The target is a NUMOD4 motif-containing HNH endonuclease from Enterococcus, possibly just one domain of it.

Target sequence: MKNLEKWKELENFPGYLISSFGRVYSMKTNQFKRTRTSNCGYTQIGLYSSFEHKTISCFVHRLVAQAFIPNELNKEQVNHIDGNKNNNTLSNLEWSTRSENVKHAYLIGIKEPTEKVRAVAQKLRAVPVAVTNKKTGEEMVFYSGRRAANYFNVKPHYFYKLLRTNGEDSNFAIKKLRGESNV

Starting minibinder sequence: MFVKPRDREKVNKALLEALKTGKPVFPKGLSSESTAGFPEAFVNAQRLGYTYEDFKDKTIQEIIEVLESQ

All structures and binding outcomes described here were computed rather than measured.

The first design carried Glu40Tyr, in the binder's second helix, and its predicted binding affinity improved. Glu40 had rested against the target's Lys6 and Trp7 and hydrogen-bonded to the Trp7 backbone. Tyrosine gave up Trp7 and lay along the target's Leu4, Glu5 and Lys6 instead. A broad ring can cover a leucine and the carbon-rich stems of charged side chains, which may have repaid the lost hydrogen bond. This design became the parent sequence, the best so far and the basis for further swaps.

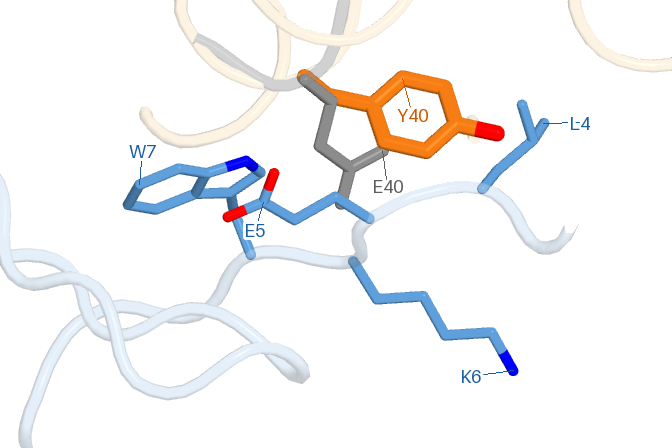
Glu40Tyr beside the target's Leu4, Glu5, Lys6 and Trp7, with the old side chain in gray, the new one in orange and target residues in blue. Throughout, dashed lines are the polar contacts of just the one model drawn; the text counts only contacts that most of the models share.

The Glu68Asp change, in the third helix, seemed to hurt predicted binding badly. Glu68 had leaned on the target's Leu4, whereas the variant could not be placed on the target with confidence. Aspartate keeps the charge but is a carbon shorter and less comfortable in a helix. Lost reach or a less stable helix might have contributed, though one contact hardly explains so large a drop. The parent sequence was kept.

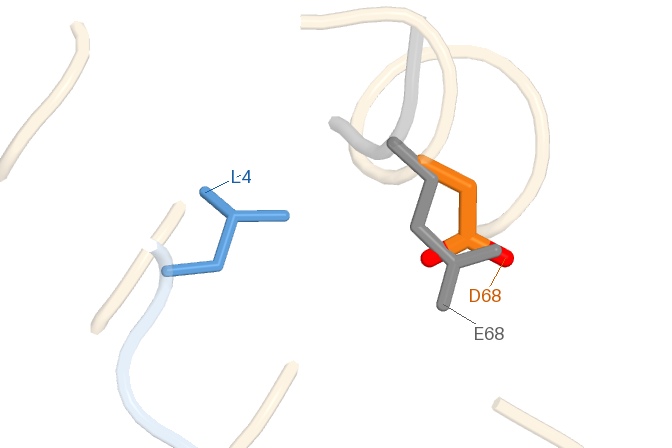
Glu68Asp with the target's Leu4.

A design combining Arg47Tyr, Leu48Phe and Glu68Gln was worth a look, because it greatly impaired modelled binding. In the parent sequence, Arg47 of the second helix hydrogen-bonded to the backbone of the target's Asn3 and lay against Phe21. Binder residues Leu48 and Glu68 touched the target's Lys2 and Leu4, respectively. No reliable binding position emerged for the variant. Two rigid rings may have fitted poorly where flexible side chains had been, but no single swap could be blamed, and all were dropped.

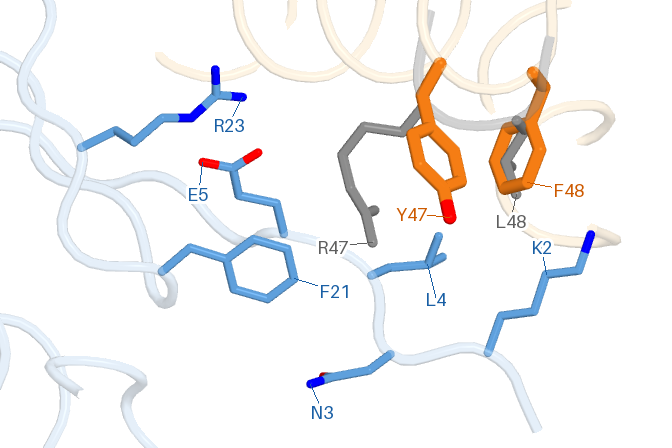
Arg47Tyr and Leu48Phe with the target's Lys2, Asn3, Leu4, Glu5, Phe21 and Arg23.

For the Pro24Met variant, the computed affinity improved. Pro24, in a binder loop, had only grazed the target's Tyr25 and Asn30, while methionine settled against Tyr25. Elsewhere, the binder's Phe26 reached the target's Leu17, its Ser32 hydrogen-bonded to Glu9 and its Thr35 met Met27. In exchange, Phe26 lost a backbone hydrogen bond to the target's Asn30, Pro39 left Leu17 and Val43 left Phe32. The gain could therefore have come from this wider resettling as much as from methionine itself. Met24 joined Tyr40 in the parent sequence.

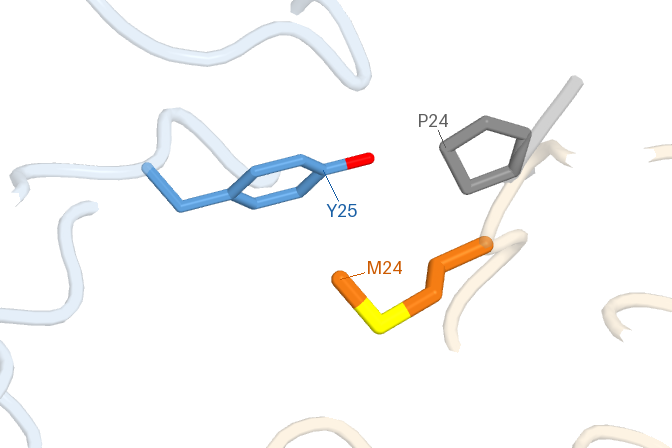
Pro24Met with the target's Tyr25.

Making the Arg47Tyr and Leu67Ile changes together appeared to do severe harm to predicted binding. In this parent sequence, Arg47 formed a salt bridge with the target's Glu5 and touched Phe21, although it also sat near the like-charged Arg23. Leu67, in the third helix, only brushed the target's Leu4. The variant had no dependable placement. Tyrosine cannot make that salt bridge, and isoleucine, branched close to the backbone, suits a helix less well than leucine, so either could have mattered. Neither was kept.

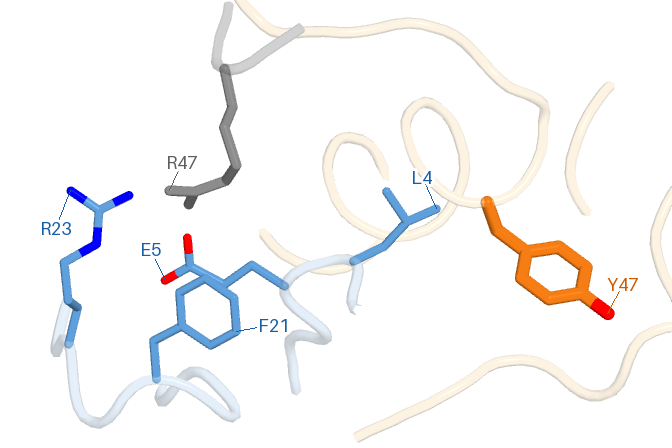
Arg47Tyr, with the variant laid onto the earlier design's pose, near the target's Leu4, Glu5, Phe21 and Arg23.

Met24Ser merited a look, because it sharply weakened predicted binding. Methionine had covered part of the target's Tyr25, and with serine the binder's position became uncertain. Losing that contact was probably not the whole story, since proline had made little of it too. Small, polar serine offers neither methionine's greasy surface nor proline's restraint on the backbone, and the loop may have needed one or the other. Met24 stayed.

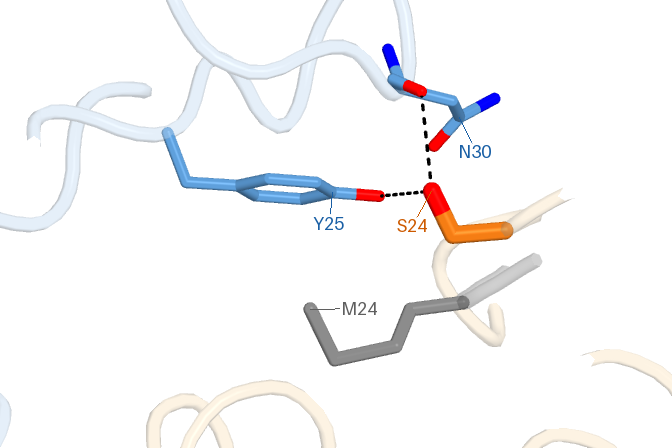
Met24Ser with the target's Tyr25 and Asn30.

For the design with Pro39Phe, Tyr40Glu and Phe42Tyr, all in the second helix, the predicted affinity rose. Pro39 had touched only the target's Trp7, but phenylalanine nestled among Trp7, Leu17, Tyr25 and Phe32, a hydrophobic patch on the target's strands well suited to an aromatic ring. The restored Glu40 left Leu4 and Glu5, regained its contact and hydrogen bond with Trp7, and formed a salt bridge with Lys6. Position 42 made no lasting target contact with either side chain.

Nearby, the binder's Met24 traded its contact with Tyr25 for a backbone hydrogen bond to the target's Asn30, Ala36 moved from Trp7 to Lys8, and Thr35 stopped resting against Glu9. Filling the hydrophobic patch was the most plausible source of the gain, though Phe39 was not tested alone. All three swaps entered the parent sequence.

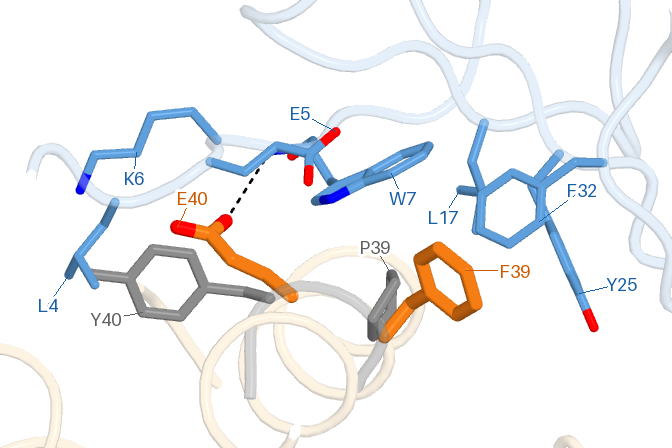
Tyr40Glu and Pro39Phe with the target's Leu4, Glu5, Lys6, Trp7, Leu17, Tyr25 and Phe32.

The paired Phe26Val and Asn44Arg changes seemed to hurt greatly in the prediction. The binder's loop residue Phe26 had spanned the target's Leu17, Tyr25 and Met27. Asn44, in the second helix, had lain against Leu4 and Glu5 and hydrogen-bonded to the Glu5 backbone. The variant bound in a different arrangement, with Val26 on the target's Trp7 and Arg44 making no persistent contact. Two anchors seemed to have been removed at once, and the design was set aside.

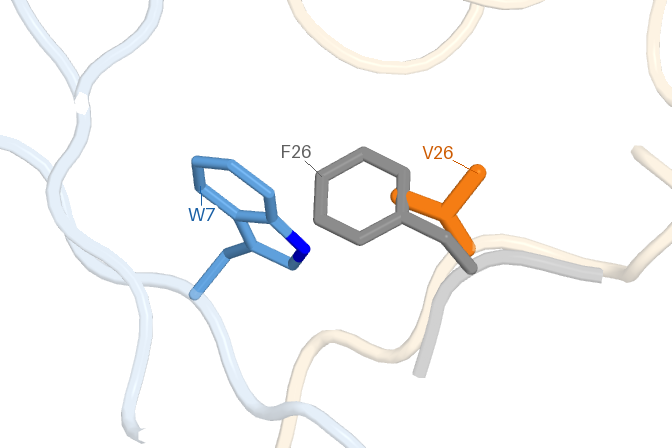
Phe26Val, with the old binder laid onto the new pose, beside the target's Trp7.

Lys4Val with Asn44Arg deserved a look, because the pair greatly reduced computed affinity. The binder's position 4, in a loop, had no consistent target contact before or after. Arg44 lost asparagine's contacts with the target's Leu4 and Glu5, including the backbone hydrogen bond, and brought its positive charge close to Lys6. The binder's Met24 also lost its bond to Asn30. Arginine was the likelier culprit, although an indirect effect of valine could not be excluded. The parent sequence stood.

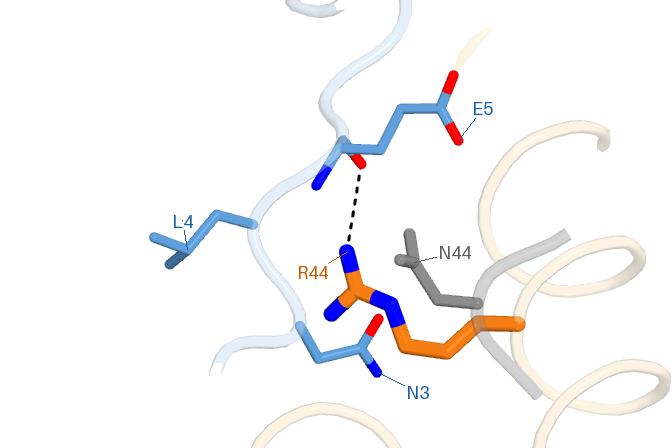
Asn44Arg with the target's Asn3, Leu4 and Glu5.

For the variant with Met24Tyr, Phe26Tyr and Arg47Ile, the predicted affinity declined steeply. Tyr24 touched and hydrogen-bonded to the target's Tyr25, in place of Met24's backbone bond to Asn30. Tyr26 kept Met27 but lost Leu17 and Tyr25. Ile47 replaced arginine's bond to the target's Asn3 backbone with a backbone hydrogen bond to Lys2, and the binder's Leu48 reached Leu4. The new contacts apparently did not make up for those lost, and none of the swaps was retained.

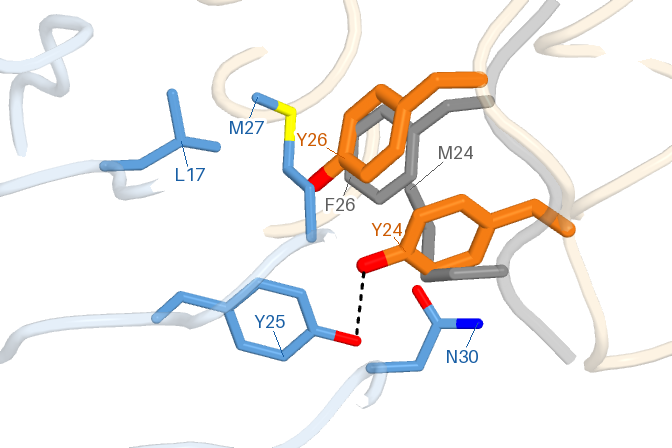
Phe26Tyr and Met24Tyr with the target's Leu17, Tyr25, Met27 and Asn30.

The Ser32Glu and Phe39Lys changes together appeared very damaging to modelled binding. Ser32, in the second helix, had hydrogen-bonded to the target's Glu9, and Phe39 had filled the patch around Trp7. The variant found no convincing position on the target. Glutamate would have faced another acid, and lysine would have carried a charge into hydrophobic surroundings. Either might have been enough, and both were discarded.

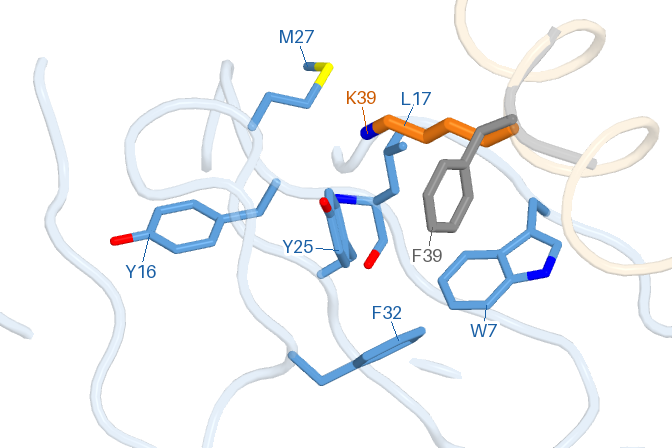
Phe39Lys, with the variant laid onto the earlier design's pose, among the target's Trp7, Tyr16, Leu17, Tyr25, Met27 and Phe32.

Phe26Tyr with Arg47Met was worth examining, because it strongly impaired predicted binding. Tyr26 again held only the target's Met27, losing Leu17 and Tyr25, which suggested that the added hydroxyl was hard to accommodate there. Methionine, lacking arginine's hydrogen-bonding tip, lost the bond to the target's Asn3 and merely skimmed Leu4. The binder's Met24 lost its bond to Asn30 as well. The effects of the two swaps could not be separated, and the parent sequence was unchanged.

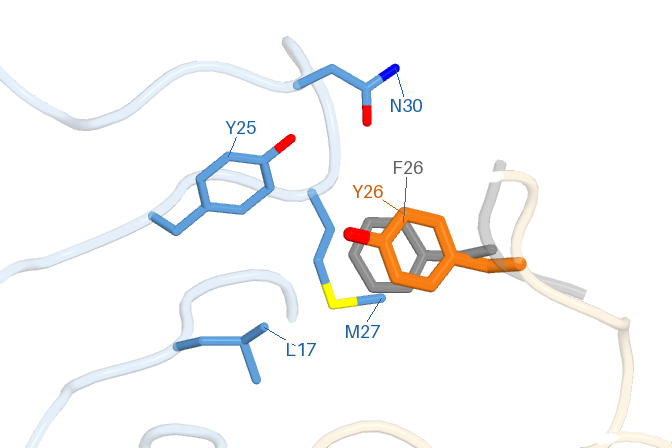
Phe26Tyr with the target's Leu17, Tyr25, Met27 and Asn30.

For the Ser69Tyr variant, the computed affinity declined. Ser69, in the third helix, had no regular contact with the target, and tyrosine made only a glancing one with Met1. A large ring left mostly exposed would be expected to add little, but the contacts did not explain why it did harm. Serine was kept.

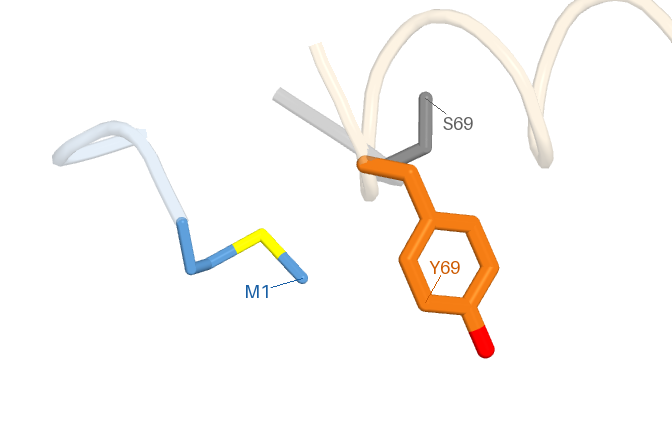
Ser69Tyr with the target's Met1.

The Met24Pro and Gly37Ala changes together seemed to help predicted binding. The restored Pro24 kept the backbone hydrogen bond to the target's Asn30, and position 37, in the second helix, had no stable target contact as either residue. The contacts thus offered no explanation. Proline may have stiffened the loop now that methionine no longer lay on Tyr25, and alanine generally steadies a helix better than glycine. Both swaps were carried forward.

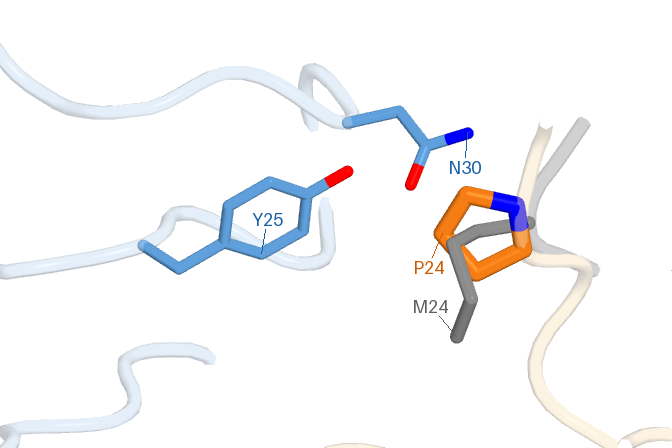
Met24Pro with the target's Tyr25 and Asn30.

A design with Ser32His and Glu40Leu was worth a look, because it greatly weakened predicted binding. Ser32 had hydrogen-bonded to the target's Glu9, while Glu40 had lain against Lys6 and Trp7 and bonded to the Trp7 backbone. The variant could not be positioned reliably. Histidine may have been too bulky for serine's place. Leucine lacked both glutamate's hydrogen-bonding group and the broad ring with which tyrosine had apparently compensated earlier. Neither swap was isolated or kept.

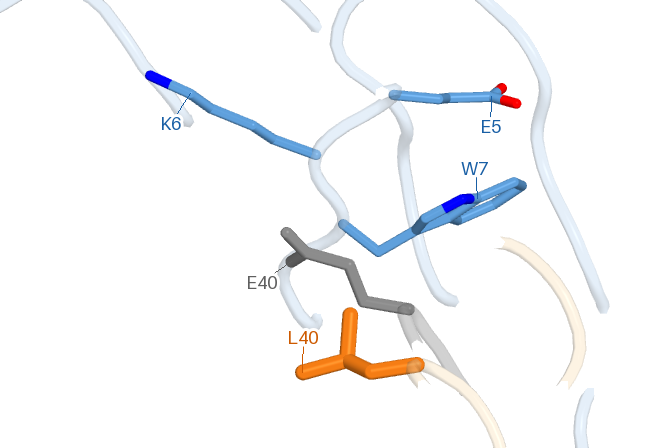
Glu40Leu with the target's Glu5, Lys6 and Trp7.

The best design overall was the one made by Met24Pro and Gly37Ala. With positions 24 and 40 back at their original residues, it differed from the start by Gly37Ala, Pro39Phe and Phe42Tyr. It was predicted to bind far better than the starting minibinder, through a confidently modelled interface.

Final sequence: MFVKPRDREKVNKALLEALKTGKPVFPKGLSSESTAAFFEAYVNAQRLGYTYEDFKDKTIQEIIEVLESQ

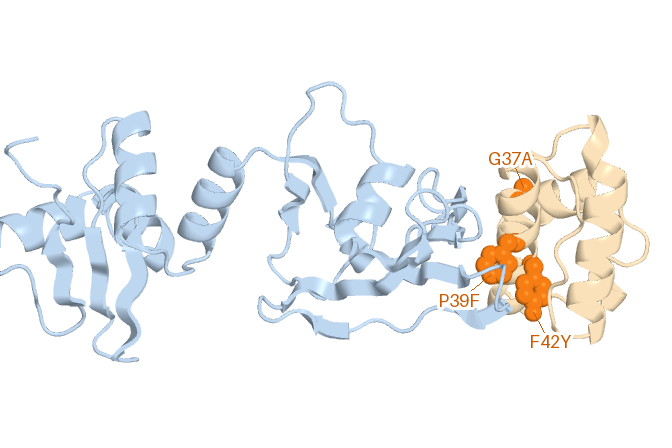
The whole final complex, with the target in pale blue, the binder in pale orange and the side chains that differ from the start as orange spheres.

Taken together, the predictions favored hydrophobic rings over the target's strands: binder Phe39 against Trp7, Leu17, Tyr25 and Phe32, and Phe26 against Leu17, Tyr25 and Met27. The binder's small Thr35 and Ala36 added contacts with Met27 and Lys8. Around this core they favored polar side chains that found hydrogen-bond partners, with Ser32 reaching the target's Glu9, and Glu40, Asn44 and Arg47 reaching the backbones of Trp7, Glu5 and Asn3. Tyrosine also served at position 40 in an earlier setting. Position 24, whose backbone bonded to the target's Asn30, did well as proline or methionine depending on its neighbors.

The predictions argued against the single swaps Met24Ser, Glu68Asp and, less strongly, Ser69Tyr. With less certainty, because these came only in combinations, they also disfavored lysine at binder position 39, valine or tyrosine at 26, tyrosine at 24, glutamate or histidine at 32, leucine at 40, arginine at 44, and tyrosine, isoleucine or methionine in place of Arg47.